Student: How can a small helical binder suit a surface that mixes exposed hydrophobic side chains with both acidic and basic ones? That is the problem at this site on the phosphate-specific transport system accessory protein PhoU.

The target sequence is MSIIMEKEIKKLEKLVSNISVKVEENLNEVIKALIDSNVSSAKSIKEKDNEIDLLEIEVEEECLKILALHQPVAIDLRYIIAVLKINNDLERIGDLTTNIARVVIVLSKENKVRVPDTIPQMTDIVLKMLKKSLDSLFSKNLKLASKVQSYDDEVDQLNADMYKMVQNAINDGSGSISQLFPLLSVSRYLERIADHATNIAEDVEYYVKGKITRHHQ

The starting minibinder, 70 residues long, is SVEERKEEIKKQMLEVVDQFFEIIEQINEVYDNDSLSEKEKDEKVAVLEARNAELIERMKELEAQMKALQ

Computed backbone of the complex, before any changes:
């Protein structure tokens, strides 16, 4: 690898790292806004995601530039392909985060709803999954990548617990079931974010191993 | 009887929950459809979200019917 290509790869790593931090910050912020009923914070999430979208375009352009100018092979080619795929997953996480922000706004028009502890529990796991999957990329650490998949079952169970909570409220004749409905959307969006974190971990495994690991575990 | 009406309302509430989840899955399918532009995705999702808002209003109606039986 040439010195010029090494500099371009380091630039790309810095861009992806910057996007990753901002995506994690936005997810944490939107859930805090949900818990606190903070409409102003929720409205700012779309603007922050638009800023991330610009950085994601820059990542794509840098990947294309490296491909055109340096024609990387082997592990360097796999790295560029992995970054392109991970960039797509980060975009989807941003979209899902803005969907959660819309739920905050919808809920603000109703009587205040206490957010069940299941939601912050899911968020903590999802943030851990996302951080581990991205750290596994930068450190080439397959053990971190494999740990991400072990958390996915926990997120799936917490999502199922939210559905069960609503069913129980219906069967008990409890009021305010309609106020819990938007929280089912949040739970599902968090589960989707976890799915994207597992996709990132799988892309790291492809980069390091040279094999596609989708649909295998 | 009042108890029979309560059970009918609960059944309808569970049906609304199922419909709400189906629409959430359709929203995910729209986002996963790479043949759609970002604008097309936004337009399709907006329609599905409006339907979910109608389901929330339906649930409020069912809650009011249940409260009236108390």
């Amino acid at each position: 690898m040439s010195i010029i290509m090494e500099k371009e790869i380091k630039k790309l790593e810095k861009l992806v790292s910057n996007i990753s931090v901002k995506v994690e910050e936005n997810l944490n912020e939107v859930i805090k806004a949900l818990i606190d009923s903070n409409v102003s914070s929720a409205k700012s999430i779309k603007e922050k995601d638009n800023e991330i979208d610009l950085l994601e375009i820059e990542v794509e352009e840098e990947c294309l530039k490296i491909l055109a100018l340096h024609q990387p092979v082997a592990i360097d080619l796999r790295y560029i392909i992995a970054v392109l795929k991970i960039n797509n997953d980060l975009e989807r996480i941003g979209d899902l985060t803005t969907n959660i922000a819309r739920v905050v706004i919808v809920l603000s028009k109703e009587n205040k709803v206490r957010v069940p502890d299941t939601i912050p529990q899911m968020t903590d796991i999802v943030l851990k999954m996302l951080k581990k999957s991205l750290d596994s990329l930068f450190s080439k650490n397959l053990k971190l990548a494999s740990k991400v998949q072990s958390y996915d079952d926990e997120v799936d169970q917490l999502n199922a617990d939210m559905y069960k909570m609503v069913q129980n409220a219906i069967n008990d004749g409890s009021g305010s079931i309609s106020q819990l409905f938007p929280l089912l959307s949040v739970s599902r969006y968090l589960e989707r974010i976890a799915d994207h974190a597992t996709n990132i971990a799988e892309d790291v495994e492809y980069y390091v191993k040279g094999k596609i690991t989708r649909h295998h575990q | 009887s009042v108890e029979e009406r309560k059970e009918e309302i609960k059944k309808q509430m569970l049906e609304v929950v199922d419909q709400f989840f189906e629409i959430i899955e359709q929203i995910n399918e729209v986002y996963d459809n790479d043949s759609l532009s970002e604008k097309e995705k936004d337009e399709k999702v907006a329609v599905l979200e409006a339907r979910n808002a109608e389901l929330i209003e339906r649930m409020k109606e069912l809650e009011a019917q249940m409260k009236a039986l108390q």

Tutor: It has to balance burying nonpolar surface against the cost of taking charged groups out of water. The structures here come from models, and the binding effects are predicted from them, with nothing measured. Each variant makes replacements in the best binder so far, which we call the reference, and is compared with it.

Student: What happens with p.Phe21Trp and p.Asn28Glu, both in helix 1?

Tutor: Predicted affinity hardly changes, so neither is kept. Phe21 rests against target Tyr163 and Leu184, whereas tryptophan lies against Arg188. Glu28 keeps the asparagine's contact with target Arg192 and forms salt bridges to it and Arg188. However, binder Glu25 and Asp32 lose their bridges to those arginines, so the gains may just offset the losses.

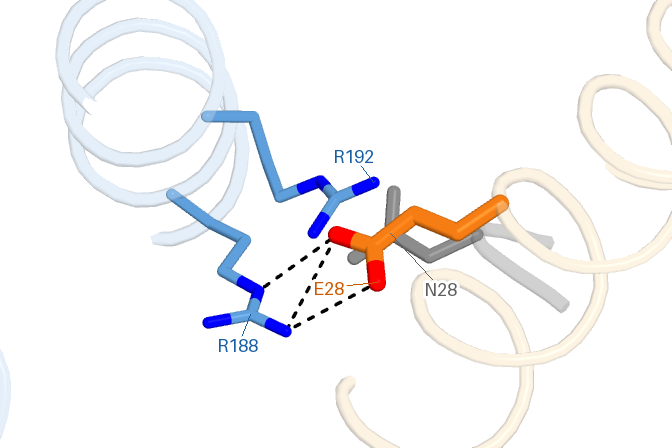
The p.Asn28Glu replacement beside target Arg188 and Arg192, with the old side chain gray, the new one orange and target residues blue. Only one of the repeated predictions is pictured each time, with dashes for its possible hydrogen bonds; some don't hold up in repeat predictions, and the text doesn't count them.

Student: And p.Glu49Gly with p.Met59Asn, in helix 2?

Tutor: Predicted affinity falls sharply, and the variant cannot be placed reliably on the target. Glu49 only grazes target Arg102 and Tyr189, but Met59 nestles against Ile177, Ser178 and Phe181. Asparagine probably covers that largely nonpolar patch poorly, while glycine may destabilize the helix. Either could be responsible.

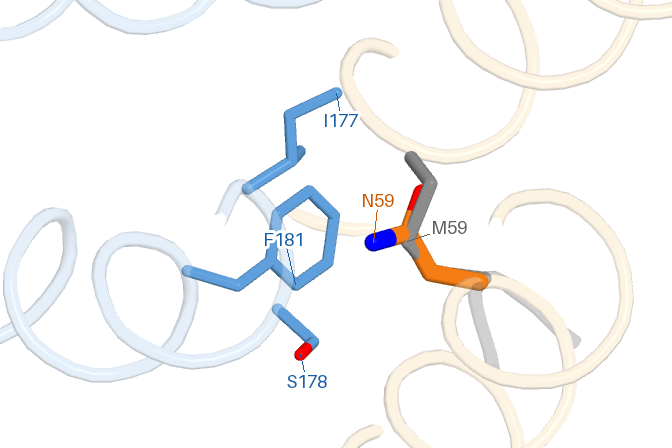
The p.Met59Asn replacement with target Ile177, Ser178 and Phe181.

Student: What about p.Lys10Ser in helix 1 and p.Lys60Glu in helix 2?

Tutor: The predicted effect is negative. Lys10 lies along target Ile170 and Asn171 and hydrogen-bonds to the latter's backbone; the short serine scarcely reaches Ile170. Reversing the charge at binder position 60 also removes a salt bridge to target Glu110. A new backbone hydrogen bond between binder Asp32 and target Arg92 apparently cannot compensate.

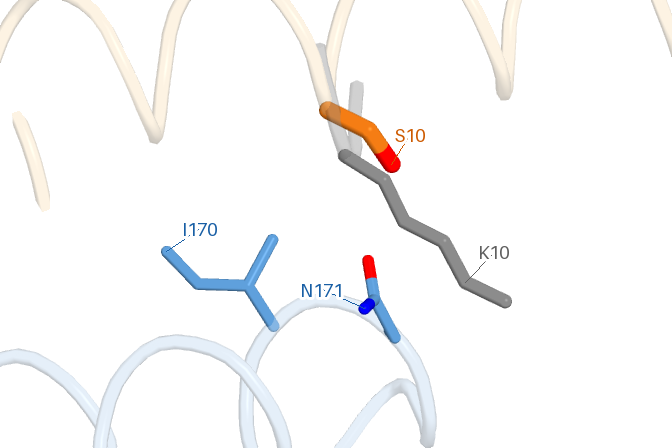
Target Ile170 and Asn171 near p.Lys10Ser.

Student: How do p.Lys10His and p.Met13Trp fare in helix 1?

Tutor: Predicted affinity falls. His10 holds none of the lysine's contacts, while Trp13 meets target Ile170 and Ile177 as methionine does. The binder shifts, perhaps to accommodate the larger ring: its Val16 leaves target Phe181, and its Ile24 moves from target Ser185 and Arg188 to Tyr163.

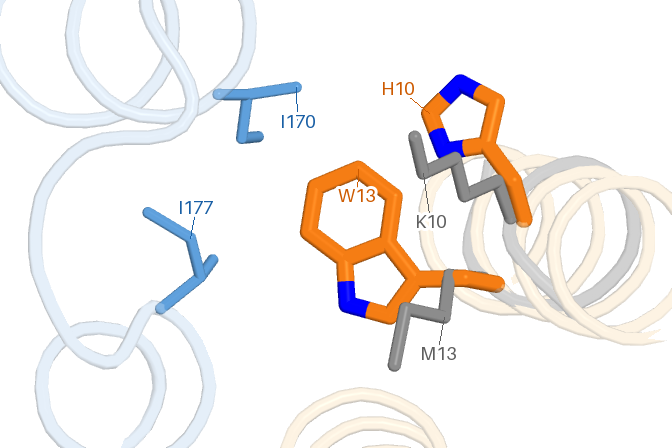
The p.Met13Trp and p.Lys10His replacements by target Ile170 and Ile177, with the old binder laid onto the new pose.

Student: Suppose p.Phe20Val in helix 1 accompanies p.Glu63Val in helix 2?

Tutor: The predicted effect is strongly negative, and no dependable bound arrangement emerges. In the reference, Phe20 sits against target Phe181, and Glu63 hydrogen-bonds to the backbone of target Ile177 and Ser178 and to the serine's side chain. Valine offers neither the ring's reach nor the carboxylate's oxygens, so both losses may matter.

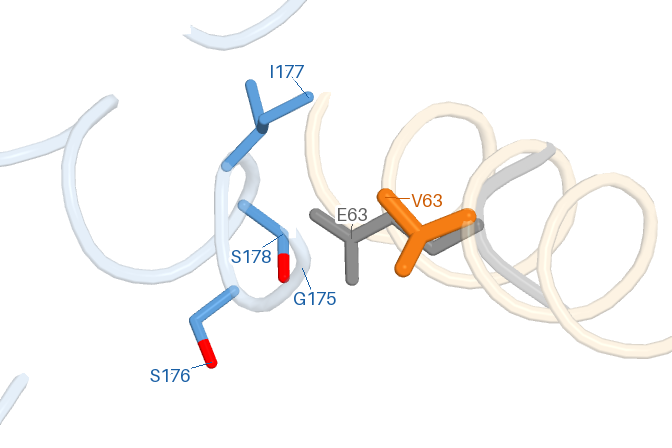
The p.Glu63Val replacement by target Gly175, Ser176, Ile177 and Ser178, with the variant laid onto the earlier design's pose.

Student: What comes of p.Glu25Met in helix 1 with p.Glu38Gly in helix 2?

Tutor: Here predicted affinity falls. Methionine gives up Glu25's salt bridge to target Arg188, while glycine removes a negative charge close to target Asp53, Glu91 and Asp95. Neither new residue has a lasting partner. The lost bridge, or glycine's flexibility, may outweigh any relief from repulsion.

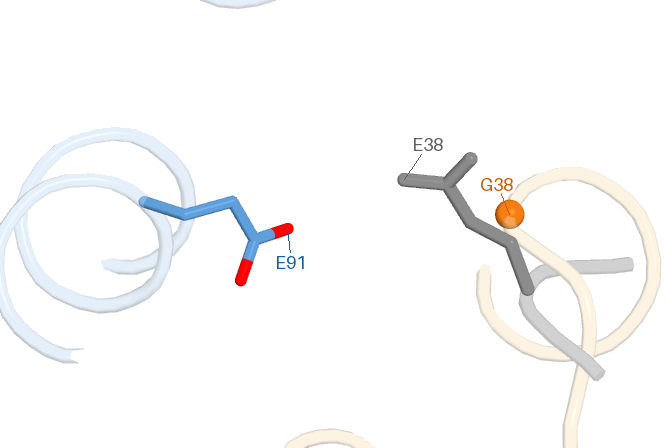
The p.Glu38Gly replacement and target Glu91.

Student: And p.Asp32Gly, in helix 1, with p.Glu38Asp?

Tutor: The predicted effect is about neutral. Asp32's salt bridge to target Arg192 disappears, but binder Glu25 picks up that arginine, which may compensate. The shorter Asp38 still puts a negative charge near target Glu91.

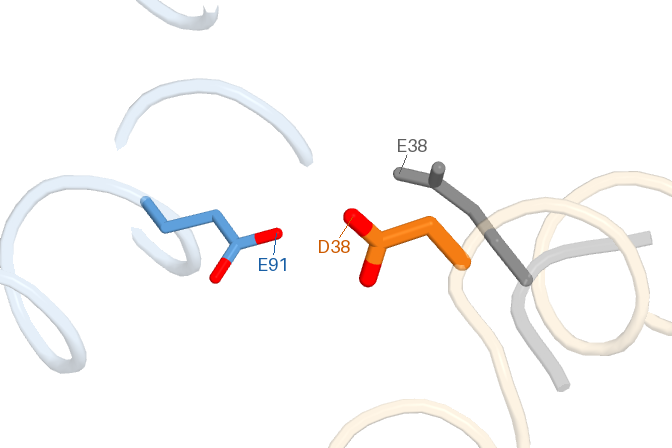
Target Glu91 beside p.Glu38Asp.

Student: What does p.Lys10Tyr do alone?

Tutor: Its predicted effect is negative. Tyrosine leans on target Gln167 and Ile170 but loses the lysine's contact with Asn171, including the backbone hydrogen bond. Serine and histidine lose that bond too, which suggests that the lysine's long reach and terminal amine supply something packing does not.

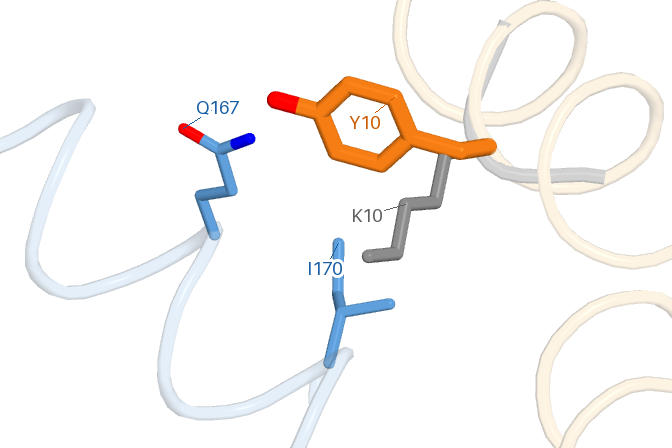
The p.Lys10Tyr replacement by target Gln167 and Ile170, with the old binder laid onto the new pose.

Student: How about p.Glu49Lys and p.Ile56Ala, in helix 2?

Tutor: With this pair, predicted affinity falls. Binder position 49 stays peripheral, now brushing target Asn99. Ile56 covers target Phe181 and Pro182, whereas alanine reaches only Phe181. Helix 1 also loses contacts with target Ser185, Arg192 and Asn99. A looser fit is plausible, though I cannot assign it to one replacement.

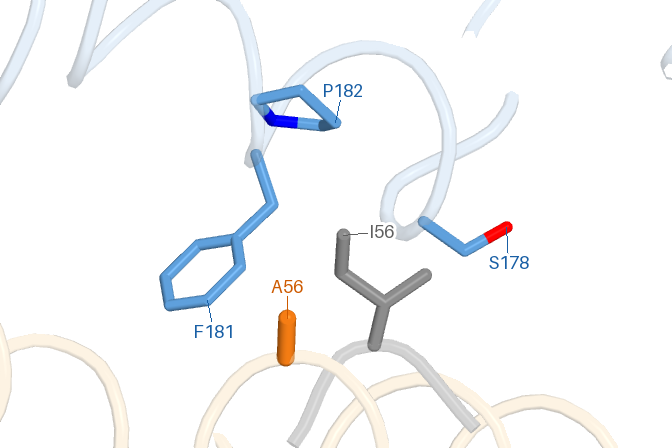
The p.Ile56Ala replacement with target Ser178, Phe181 and Pro182.

Student: What follows from p.Lys10Asn and p.Glu63Asn?

Tutor: Predicted affinity falls steeply, leaving no trustworthy placement from which to read new contacts. Both original side chains hydrogen-bond to the target backbone, Lys10 at target Asn171 and Glu63 at target Ile177 and Ser178. Asparagine is polar but shorter and uncharged, so polarity alone seems insufficient at one or both positions.

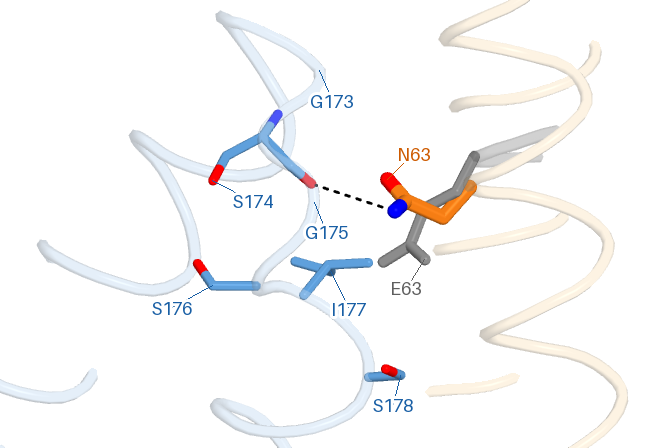
The p.Glu63Asn replacement beside the target stretch from Gly173 to Ser178.

Student: And p.Val17Ala, in helix 1, with p.Glu38Ile?

Tutor: Predicted affinity stays roughly level, and the starting design remains the reference. Alanine retains the valine's contact with target Phe181, and binder Ile24 gains one with target Leu184. Ile38 removes the charge facing the target's acidic cluster but finds no partner. Either both changes matter little or they cancel.

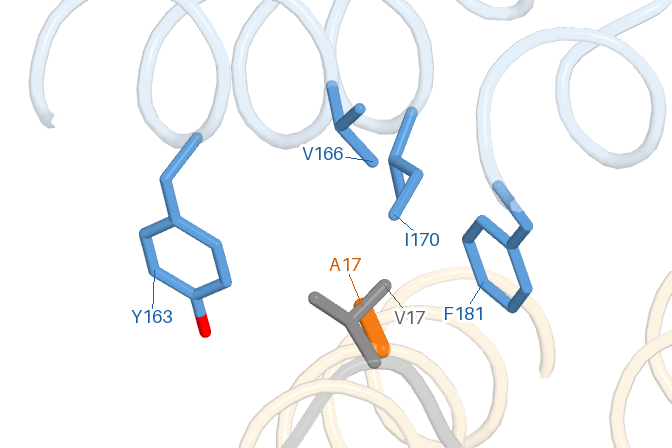
Target Tyr163, Val166, Ile170 and Phe181 around p.Val17Ala.

Student: What does p.Glu38Arg do?

Tutor: Predicted affinity rises greatly, and this variant becomes the reference. Where glutamate faces like charges, arginine forms salt bridges with target Glu91 and Asp95. Elsewhere, binder Val17 gains target Val166 and binder Phe21 loses target Tyr163. The variants carrying glycine, aspartate or isoleucine here bring no gain, albeit alongside other replacements, so the benefit probably comes from adding attraction as well as removing repulsion.

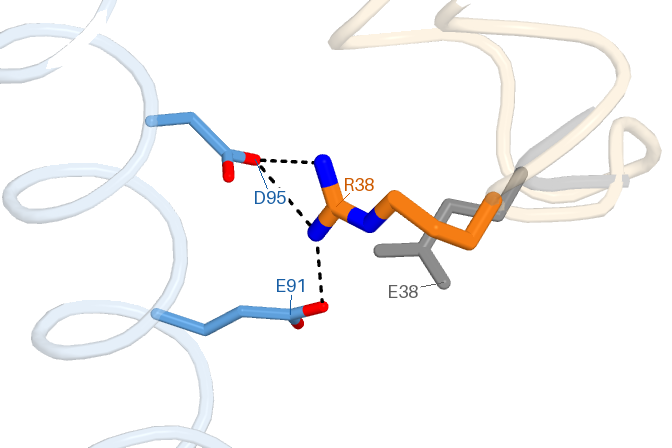
The p.Glu38Arg replacement with target Glu91 and Asp95.

Student: On that reference, what about p.Tyr31Leu in helix 1 and p.Glu49Asn in helix 2?

Tutor: The predicted effect is positive, and both join Arg38 in the reference. Tyr31 touches target Asp95 and hydrogen-bonds to Asn99; leucine fits against Asp95 and Leu96, with a backbone hydrogen bond to Arg92. Glu49, which in the Arg38 background bridges to target Arg102, gives way to an asparagine that still touches Arg102 and hydrogen-bonds to Asn99. Binder Ile27 also gains target Tyr189, though Arg38 now lies near the target's like-charged Lys46. The pair may cooperate, with leucine adding nonpolar contact while asparagine takes over the tyrosine's polar partner, but neither is tested alone.

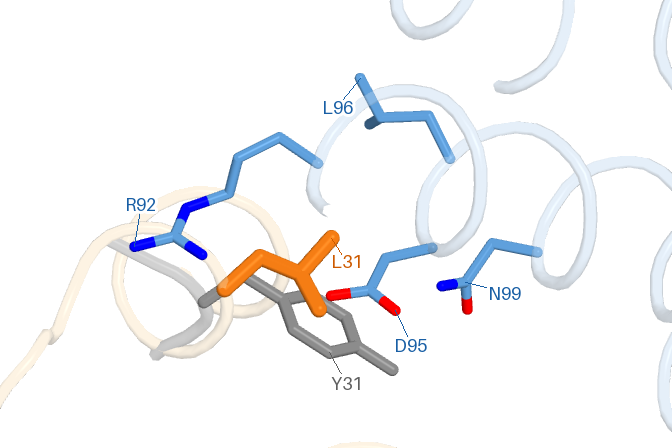
Target Arg92, Asp95, Leu96 and Asn99 around p.Tyr31Leu.

Student: How do p.Glu25Tyr in helix 1 and p.Asp34Gln in the connecting loop compare?

Tutor: Predicted affinity falls. Glu25 pairs with target Arg188 and Asp34 with target Arg92, and neither neutral substitute keeps a stable contact. Some like-charge encounters vanish too, but the lost salt bridges probably count for more. That agrees with the Met25 variant, although neither isolates position 25.

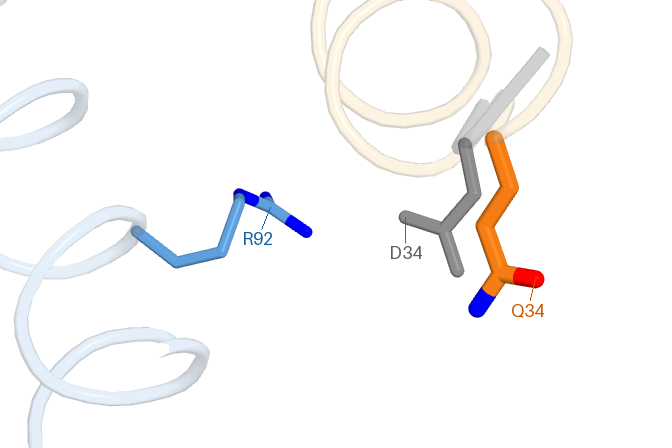
The p.Asp34Gln replacement and target Arg92.

Student: What is the effect of p.Phe20Trp?

Tutor: Predicted affinity is essentially unchanged, so Phe20 stays. Both rings cover target Phe181, Pro182 and Ser185, and tryptophan adds a hydrogen bond to the serine. Binder Phe21 gains packing, but Val17 loses target Val166 and Asp18 loses its hydrogen bond to target Tyr163. It looks like an even trade.

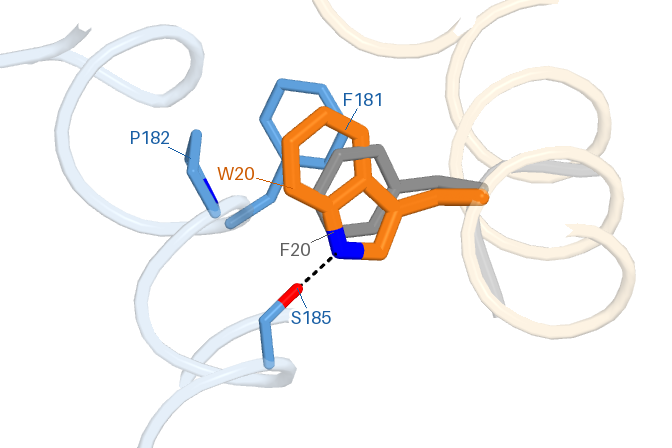
The p.Phe20Trp replacement with target Phe181, Pro182 and Ser185.

Student: And p.Asn28Gly with p.Glu29Asp, neighbors in helix 1?

Tutor: The predicted effect is close to neutral, and neither is carried forward. Glycine loses most of Asn28's contact with target Arg192, while Asp29 forms a salt bridge to it that Glu29 lacks. Binder Glu25 also reaches that arginine, but binder Asp42 loses its bridge to target Lys46. These and some packing changes may balance out.

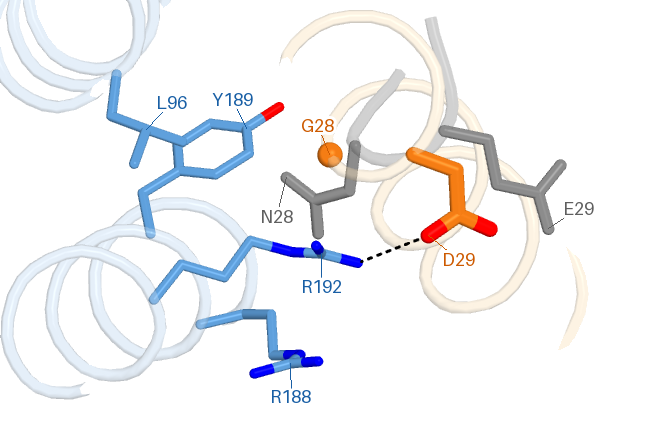
The p.Asn28Gly and p.Glu29Asp replacements with target Leu96, Arg188, Tyr189 and Arg192.

Student: What about p.Leu14Phe, in helix 1?

Tutor: Predicted affinity holds about steady, and Leu14 is retained. Leucine touches target Ile170, and the larger ring extends to Gln167 and Asn171 as well. Touching those polar side chains apparently adds little.

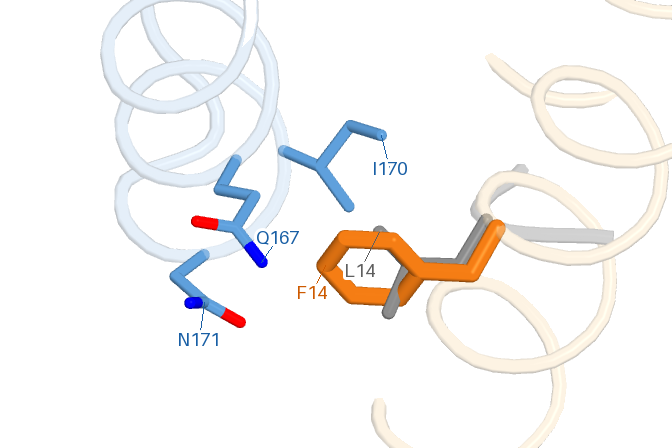
Target Gln167, Ile170 and Asn171 beside p.Leu14Phe.

Student: And p.Met13Arg, in the same helix?

Tutor: The predicted effect is strongly negative. Arginine lies against target Ile170 and Ile177 just as methionine does, and binder Lys60 and Glu63 even gain contacts, so the contacts alone do not explain it. One possibility is the cost of stripping water from a charged group beside two hydrophobic side chains, with no acidic partner.

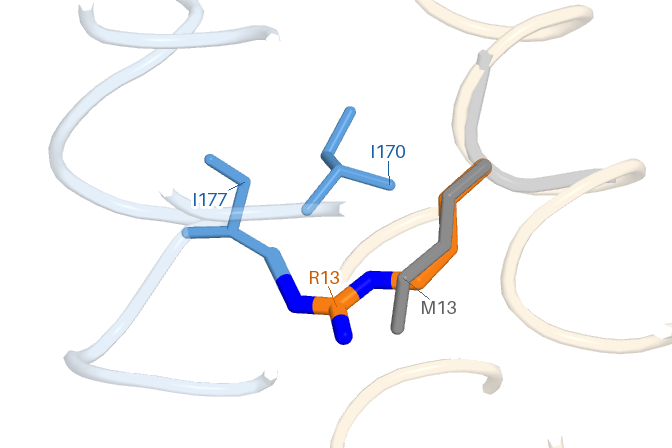
The p.Met13Arg replacement with target Ile170 and Ile177.

Student: Which design is best overall?

Tutor: The one combining p.Tyr31Leu, p.Glu38Arg and p.Glu49Asn, whose predicted affinity is far above the starting design's and whose interface is modelled with confidence.

Its sequence is SVEERKEEIKKQMLEVVDQFFEIIEQINEVLDNDSLSRKEKDEKVAVLNARNAELIERMKELEAQMKALQ

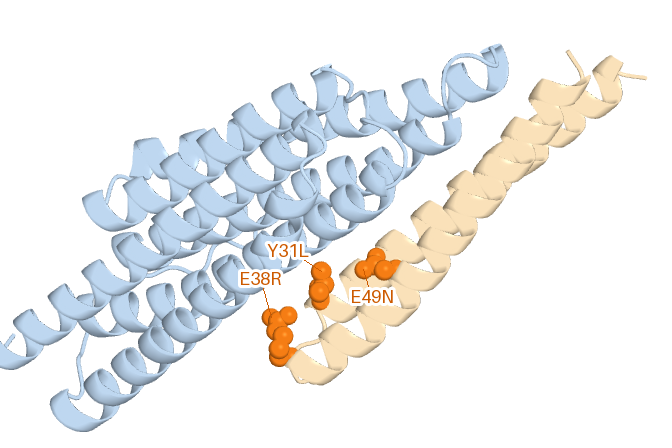
The whole final complex, with the target pale blue, the binder pale orange and the side chains that differ from the start as orange spheres.

Student: So what does this target want from a binder?

Tutor: The predictions favor matching charge patch by patch. The clearest case is arginine at binder position 38, which in the final model bridges to target Asp53, Glu91 and Asp95. Acidic binder residues at 25, 32 and 34 face target Arg188, Arg192 and Arg92, respectively, though Asp32 seems dispensable when another acid takes over.

They also favor nonpolar cover over target Ile170, Ile177 and Phe181, supplied by binder Met13, Ile56, Met59 and an aromatic ring at 20. Beside that patch, binder Lys10 and Glu63 provide long side chains that hydrogen-bond to the target backbone. Leu31 and Asn49 are favored together, near target Leu96 and Asn99. Much of this rests on paired replacements, so the individual evidence is firmest at binder positions 10, 13 and 38.

The predictions argue against an acid at 38, arginine at 13 and giving up Lys10, and, less directly, against shortening the side chains at 20, 56, 59 or 63. Larger rings at 14 or 20 are tolerated, but their extra contacts bring no predicted gain in affinity.